# Designing a minibinder against the DjlA N-terminal domain

The site in question is a helical surface that mixes methionine, leucine and alanine with glutamine, asparagine and charged residues. A binder has to cover the nonpolar parts without depriving the polar groups of hydrogen bonds. The target is a co-chaperone DjlA N-terminal domain-containing protein from Hyphomonadaceae, and the binder has 71 residues. All structures and binding effects here are predictions, and none has been measured.

Target: MSDVQIIFTPTTTEKATTPLDLDEIARDFQSNTDWNIPEAYMCLILSAAFADGELAAEEKQEIAALVMRSRTMKRLDQSELAKVNATVNERLHSRPNGLAEACSSIPVDMRLSVFAHCVDIVLADGELRQSEADFLNRITSMLRLDADKAKQVLTVVMLKNRY

Starting binder: SILDLIRMFILNLDPEGTLRRAQEEIESASPEERREARRNALEAIRGMREYGPKEFARSIELLEELAEELA

Backbone model:
């Protein structure tokens, strides 16, 4: 086995099956907004699904539904999810800067992860339209992401969806 | 799954399309799966009525139809 390069090793971080402690994460990350983490997550996901300005395509809807099974969102029961969605929809209708507020409410360590979910949604049909590119540029700035890392995420998702 | 489709009603992106897909799924659902799905549908309806009855009006109407079919 001397000619096999070892690039990947098992993770030594927290167990993937351990429930995420959002209260602990929120205590460590102090934002000056009235958004909690599920609300901020939902805001970005819905904004990605509607980046074209009209009814989201079926493929985008399916990926948005899969994001609701993410570690961040899967712990919400149906009533809690309805409350989060209603709150986010109201804020997006009433707050011109709602998306920016939501972005600033995402803990730094989670920002590239939620961005990747947004990229997966906008690329669901294999194309990146101008309005969707504009959306990704806006949230890259609002999340204060490293541009090279954000572009790497886009490249990988484009490749994933190519075939 | 039917449970994932119930959460899609709450996302409120395309209630009509969600119902169509859910109706296809219940054709192969076991009695146990149908009972669990109905419980979750009723919980979703209750939450949607409580927190956003106007915003969710169409999702509520269509999810009520699904819940009757699951009975």
């Amino acid at each position: 086995m001397s000619d096999v390069q070892i690039i990947f090793t098992p993770t030594t971080t927290e167990k993937a099956t351990t429930p995420l402690d959002l209260d602990e994460i929120a205590r460590d990350f102090q934002s000056n907004t009235d958004w909690n983490i599920p609300e901020a997550y939902m805001c970005l996901i819905l904004s990605a699904a509607f980046a074209d300005g009209e009814l989201a395509a079926e493929e985008k809807q399916e990926i948005a539904a899969l994001v609701m099974r993410s570690r961040t969102m899967k712990r919400l029961d149906q009533s809690e999810l309805a409350k989060v969605n209603a709150t986010v929809n109201e804020r997006l209708h009433s707050r011109p800067n709602g998306l920016a507020e939501a972005c600033s409410s995402i803990p730094v360590d989670m920002r590239l992860s939620v961005f990747a979910h947004c990229v997966d949604i906008v690329l669901a049909d294999g194309e990146l339209r101008q309005s969707e590119a504009d959306f990704l540029n806006r949230i890259t700035s609002m999340l204060r992401l490293d541009a090279d890392k954000a572009k790497q995420v886009l490249t990988v998702v484009m490749l994933k969806n190519r075939y | 799954s039917i449970l994932d489709l119930i959460r899609m009603f709450i996302l409120n992106l395309d209630p009509e399309g969600t119902l169509r897909r859910a109706q296809e799924e219940i054709e192969s659902a076991s009695p146990e799966e149908r009972r669990e799905a109905r419980r979750n549908a009723l919980e979703a309806i209750r939450g949607m009525r409580e927190y956003g009855p106007k915003e969710f009006a169409r999702s509520i109407e269509l999810l009520e139809e699904l819940a009757e079919e699951l009975a």

Each trial is built on the running best and compared with it. Residue numbers refer to the binder unless marked as the target's.

## Trial 1: L13→R and F56→W

L13→R with F56→W comes out behind the starting design in the prediction. Loop residue L13 lies against target F50 and Q61, whereas arginine keeps only F50. On helix 4, tryptophan covers the same target residues as phenylalanine: A82, N85 and A86. Helix 1 also loses packing. Placing a charge in a nonpolar spot may be the problem, but the substitutions are not separated.

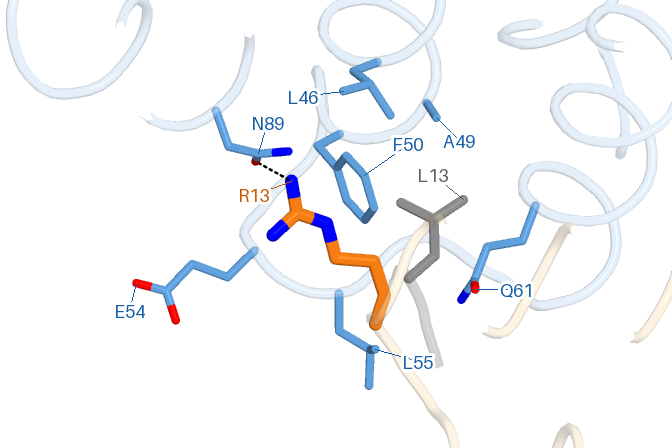
L13→R near target L46, F50 and Q61, with the old side chain gray, the new one orange and target residues blue. The close-ups each come from a single predicted structure, whose polar contacts are dashed; the text follows the consensus of the predictions, so the two can differ.

## Trial 2: E43→V

E43→V is predicted to be harmless. On helix 3, valine removes a negative charge near target D77 and touches target S79 as well as Q78. That repulsion apparently costs little, and E43 stays.

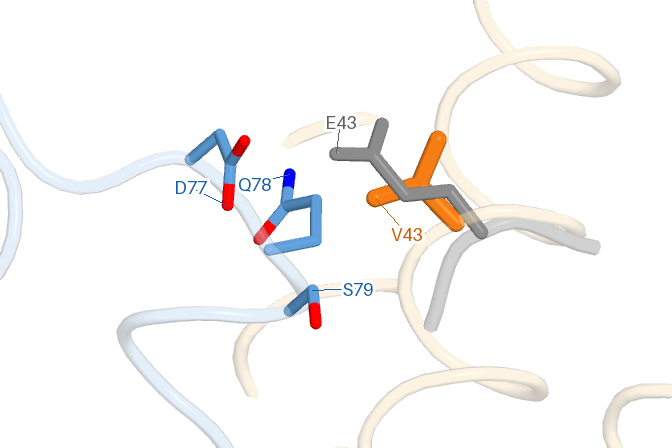
E43→V beside target D77, Q78 and S79.

## Trial 3: I10→G and L11→F

Together, I10→G and L11→F underperform badly in silico. Both sit on helix 1. Glycine gives up isoleucine's packing against target Q78, L81 and A82, while phenylalanine trades target A65 for I45. New backbone hydrogen bonds to target N85 do not compensate. Either the missing side chain or the bulky ring could be responsible.

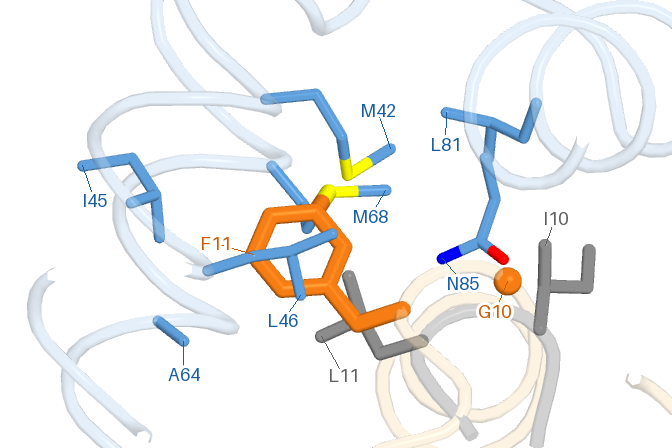
I10→G and L11→F with target M42, I45, M68, L81 and N85.

## Trial 4: A44→K

A44→K is predicted to be very harmful. The helix 3 alanine only grazes target Q78, and with lysine no reliable binding arrangement emerges. There may be too little room for a long, charged side chain.

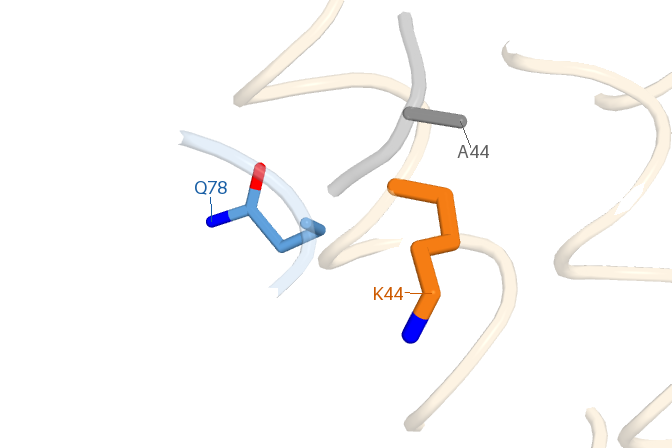
A44→K next to target Q78.

## Trial 5: M8→Q

M8→Q comes out ahead in the prediction and becomes the running best. Methionine on helix 1 rests on target Q61 and A65, while glutamine rests on A64. Its neighbors adjust too: R7 reaches target M68, L11 reaches target V67, and the backbone of I10 hydrogen-bonds to target N85. Although some other contacts lapse, the gain plausibly comes from helix 1 seating better.

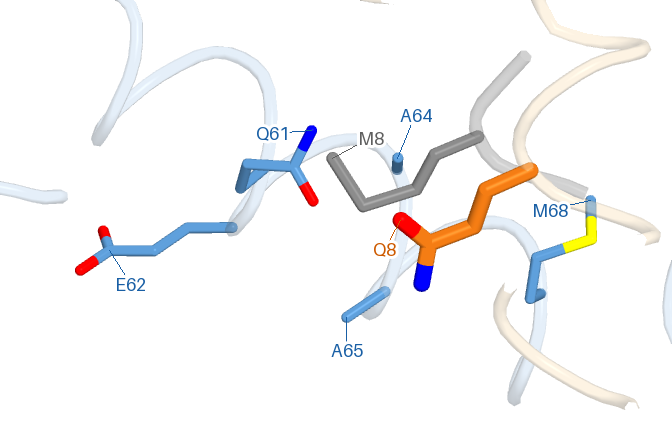
M8→Q among target Q61, A64, A65 and M68.

## Trial 6: A44→L

With A44→L, the design falls far behind in the prediction. Leucine does pack against target Q78, but I10 loses that same partner, and R7 and Q8 lose target M68 and A64, respectively. Since uncharged leucine fails as lysine does, size is the likely problem.

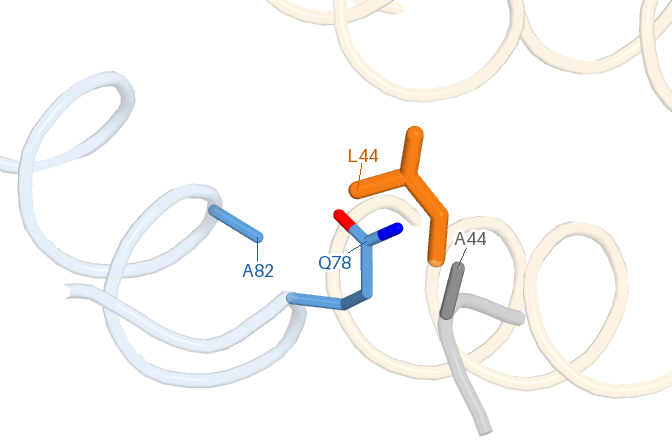
A44→L beside target Q78 and A82.

## Trial 7: Q8→V and R21→K

The pair Q8→V and R21→K is predicted to be harmless, without improving the running best. Valine keeps the contact with target A64. On helix 2, lysine still lies against target Q61 but lacks arginine's hydrogen bond to it. This suggests that position 8 does not strictly need an amide.

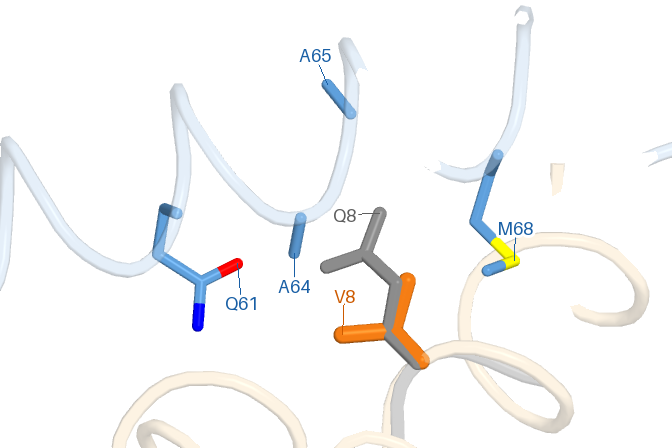
Q8→V near target Q61, A64, A65 and M68.

## Trial 8: L19→Q

L19→Q makes no real difference in silico and is not kept. Neither side chain at this helix 2 position touches the target consistently. D14 loses a hydrogen bond to target Q61 at no evident cost.

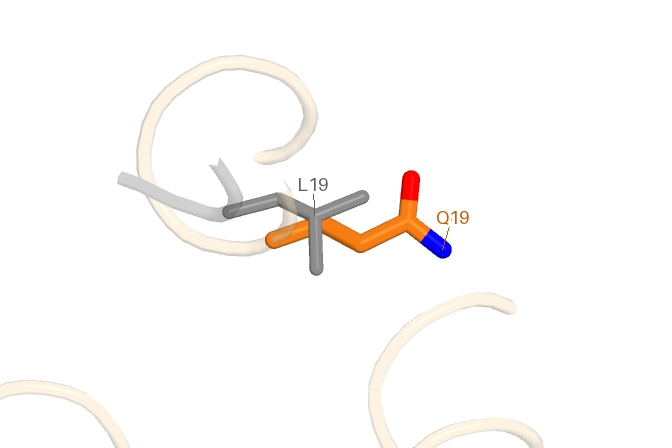
L19→Q, with no target residue close enough to draw.

## Trial 9: N40→F

N40→F comes out level in the prediction, so N40 stays. This helix 3 position makes a backbone hydrogen bond with target Q78, which survives the substitution. The ring adds packing on Q78, and R7 gains a hydrogen bond to it, but neither brings a net benefit.

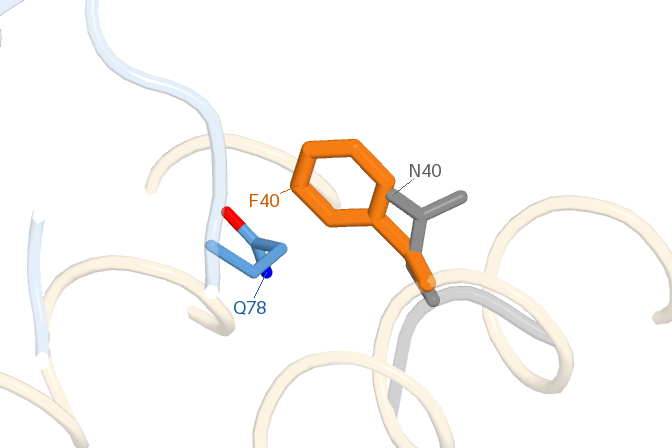
N40→F beside target Q78.

## Trial 10: L11→F

On its own, L11→F is predicted to be severely harmful. Leucine nestles among target M42, A64, V67 and M68, with a backbone hydrogen bond to target N85. Phenylalanine reaches target L81 but loses M68 and that bond. The pocket seems poorly shaped for a rigid ring, which could account for trial 3 even without the glycine.

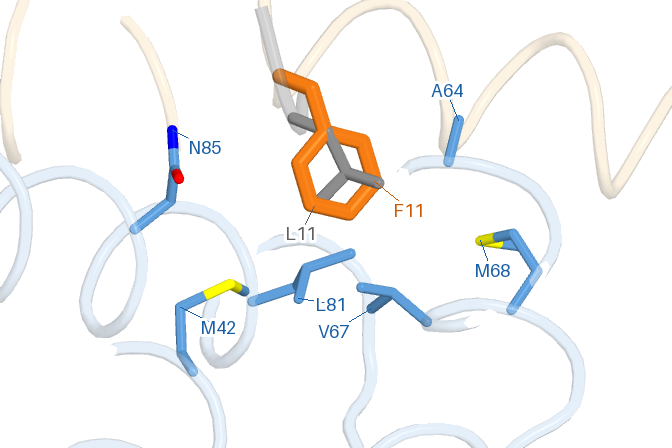
L11→F among target M42, A64, V67, M68, L81 and N85.

## Trial 11: R7→M and L11→M

R7→M plus L11→M performs about like the running best in silico and is set aside. On helix 1, R7 hydrogen-bonds to the backbone of target M73 and L76. Methionine cannot do this, and instead covers target A64, V67, M68 and L81 as the binder shifts. M11 retains only target A64. New nonpolar packing at position 7 may offset the losses.

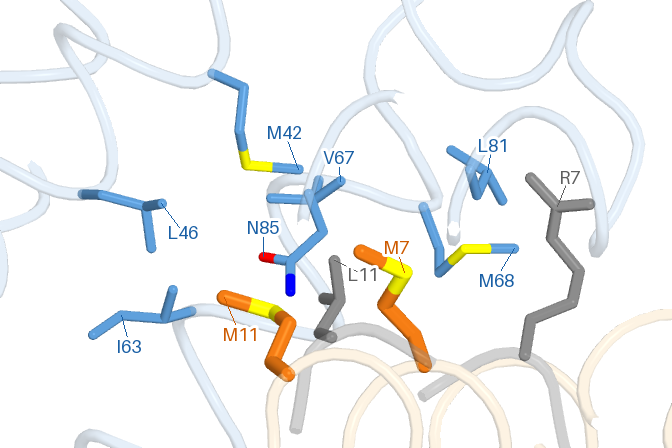
R7→M and L11→M with target M42, V67, M68 and L81.

## Trial 12: R7→V

R7→V underperforms in silico. The bonds to the target backbone disappear and the binder shifts again. Valine takes up target A64, V67, M68 and L81, while L11 loses A64, V67 and M68. Short valine may compensate less well than methionine, although trial 11 also changes position 11.

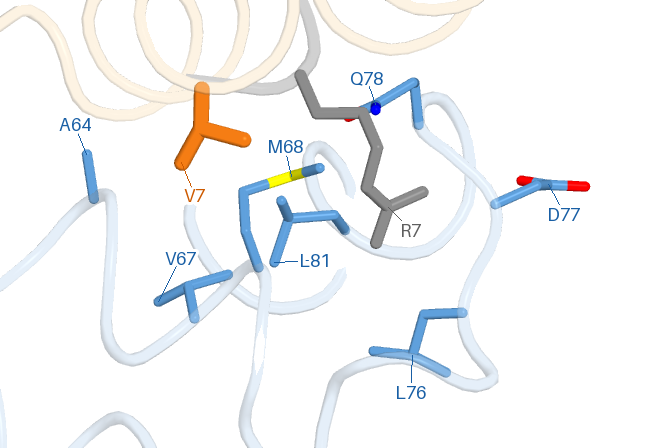
R7→V near target V67, M68, L76 and L81.

## Trial 13: L5→V and A44→S

Combining L5→V with A44→S is predicted to be harmless, and neither is carried forward. Position 5 on helix 1 has no lasting target contact either way. Serine packs against target Q78, while N40 loses its backbone hydrogen bond there. Tolerance of serine fits a size limit at position 44.

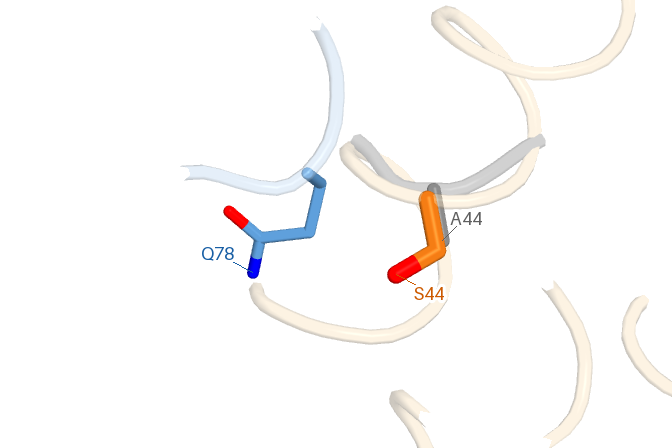
A44→S next to target Q78.

## Trial 14: L13→M and R21→E

L13→M with R21→E comes out behind in the prediction. Methionine leaves leucine's partners, target F50 and A64, for K60 and I63. Glutamate loses arginine's hydrogen bond to target Q61 and hardly reaches that residue. It also brings negative charge toward target E58 and E62, which pair with R21 in the starting design. Either substitution could explain the loss.

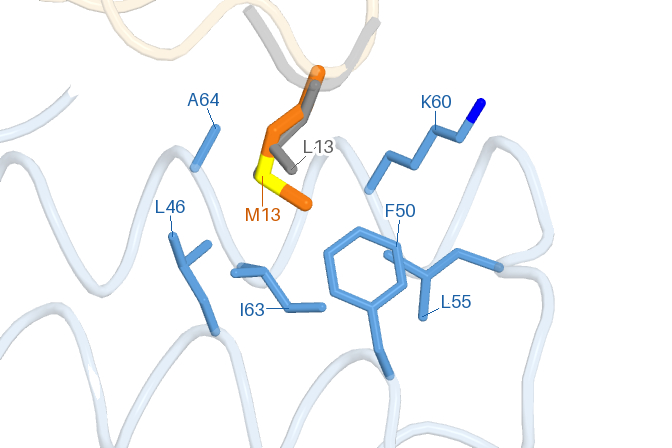
L13→M among target F50, K60, I63 and A64.

## Trial 15: Y51→F

The prediction is essentially unchanged by Y51→F, so tyrosine stays. Both rings, on helix 3, lie against target S79, A82 and K83. The hydroxyl appears dispensable.

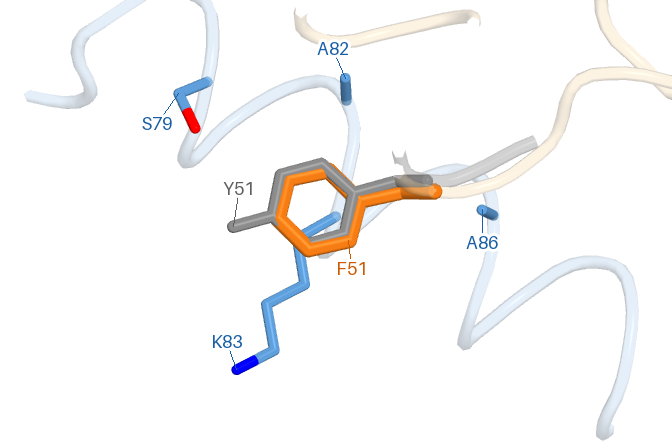
Y51→F beside target S79, A82 and K83.

## Trial 16: Q8→L

Q8→L is predicted to be harmful. Leucine leaves target A64 for Q61 and A65, the partners of the original methionine. R7 loses target M68, and L11 loses target V67 and its backbone bond to N85, although R21 regains a salt bridge to target E58. Larger hydrophobic residues here seem to draw helix 1 toward its earlier, less favorable seating.

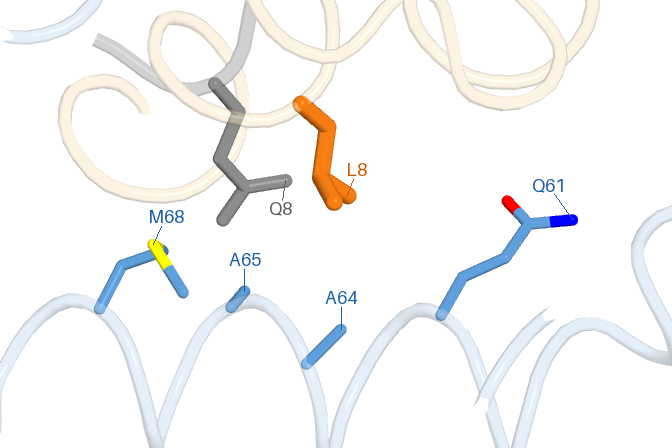
Q8→L near target Q61, A64, A65 and M68.

## Trial 17: L13→Y and Y51→L

L13→Y together with Y51→L underperforms by a wide margin in silico. No dependable complex is modelled, so there are no new contacts to inspect. Tyrosine may crowd the space by target F50 and A64, or leucine may be a poor replacement for the ring over target S79, A82 and K83.

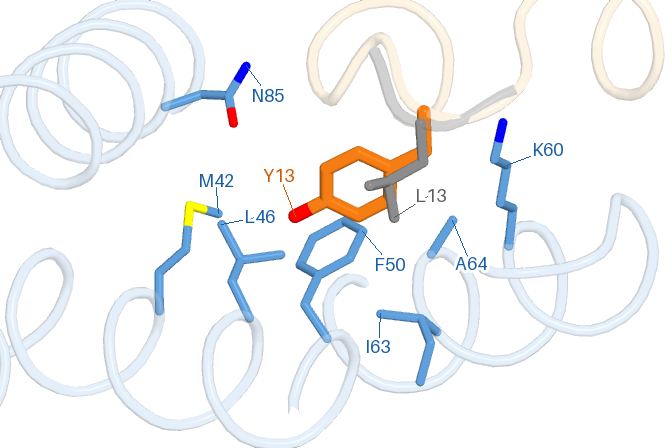
L13→Y among target L46, F50, I63 and A64.

## Trial 18: L11→H

L11→H lands far behind in the prediction, and the binder finds no convincing placement. Histidine would put a polar ring where leucine meets target M42, V67 and M68. Given the phenylalanine result, ring shape is a likely problem, with burial of polar nitrogens possibly adding to it.

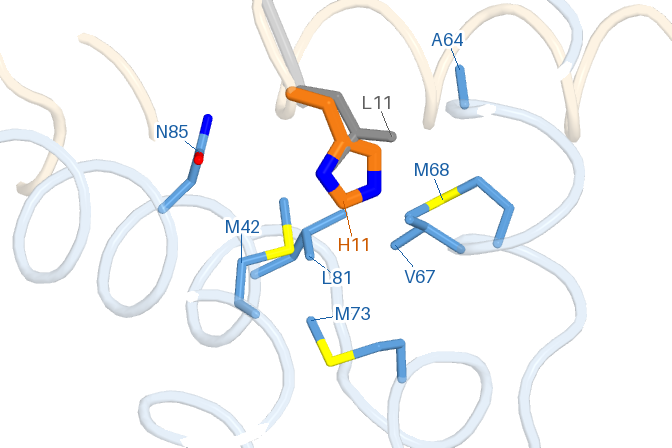
L11→H, laid onto the earlier design's pose, near target M42, V67 and M68.

## Trial 19: G47→A and E55→L

G47→A with E55→L outperforms the running best in silico, and both are kept. On helix 3, glycine only brushes target A82, whereas alanine packs on target S79. On helix 4, leucine keeps glutamate's contact with target N89 and adds A86, which F56 gives up. A44 also gains a backbone hydrogen bond with target Q78. Alanine generally stabilizes helices and leucine offers more nonpolar surface, but their contributions cannot be separated here.

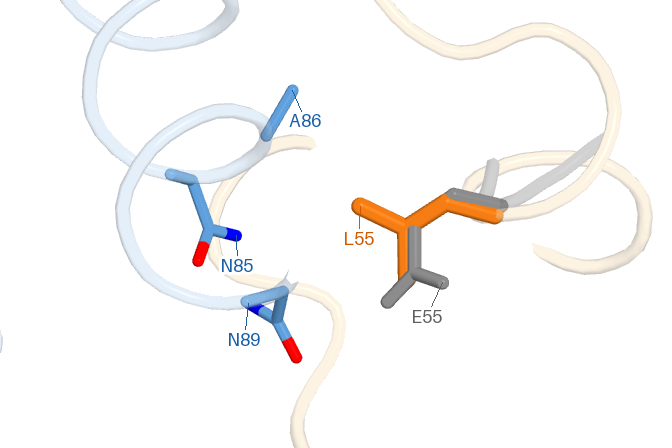
E55→L beside target N85, A86 and N89.

## The resulting design

The overall best carries M8→Q, G47→A and E55→L. It comes out far ahead of the start in the prediction, and its interface is modelled with confidence.

Final binder: SILDLIRQFILNLDPEGTLRRAQEEIESASPEERREARRNALEAIRAMREYGPKLFARSIELLEELAEELA

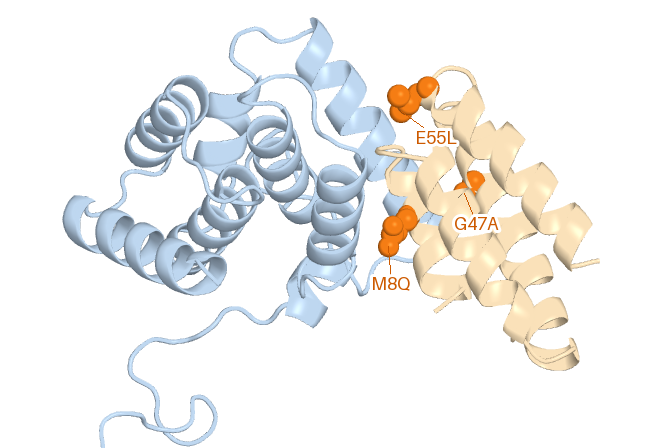
The whole final complex, with the target pale blue, the binder pale orange and side chains that differ from the start as orange spheres.

## What this target wants

The predictions favor an interface centered on helix 1. Position 11 suits leucine, which fills the pocket formed by target M42, A64, V67, M68 and L81, with I10 packing alongside. R7 bonds to the target's loop backbone, though methionines at both 7 and 11 offer a comparable alternative. Position 8 favors glutamine against target A64, and valine is tolerated alongside K21. L13 by target F50 is worth keeping, although its replacements all come paired with other substitutions.

On helices 3 and 4, the predictions favor a small residue at 44, tolerate either tyrosine or phenylalanine at 51, and prefer A47 with L55, next to F56. Positions 19, 40 and 43 accept the substitutions tried without gaining from them. The things to avoid are rings at 11, long or bulky side chains at 44, methionine or leucine at 8, and valine at 7.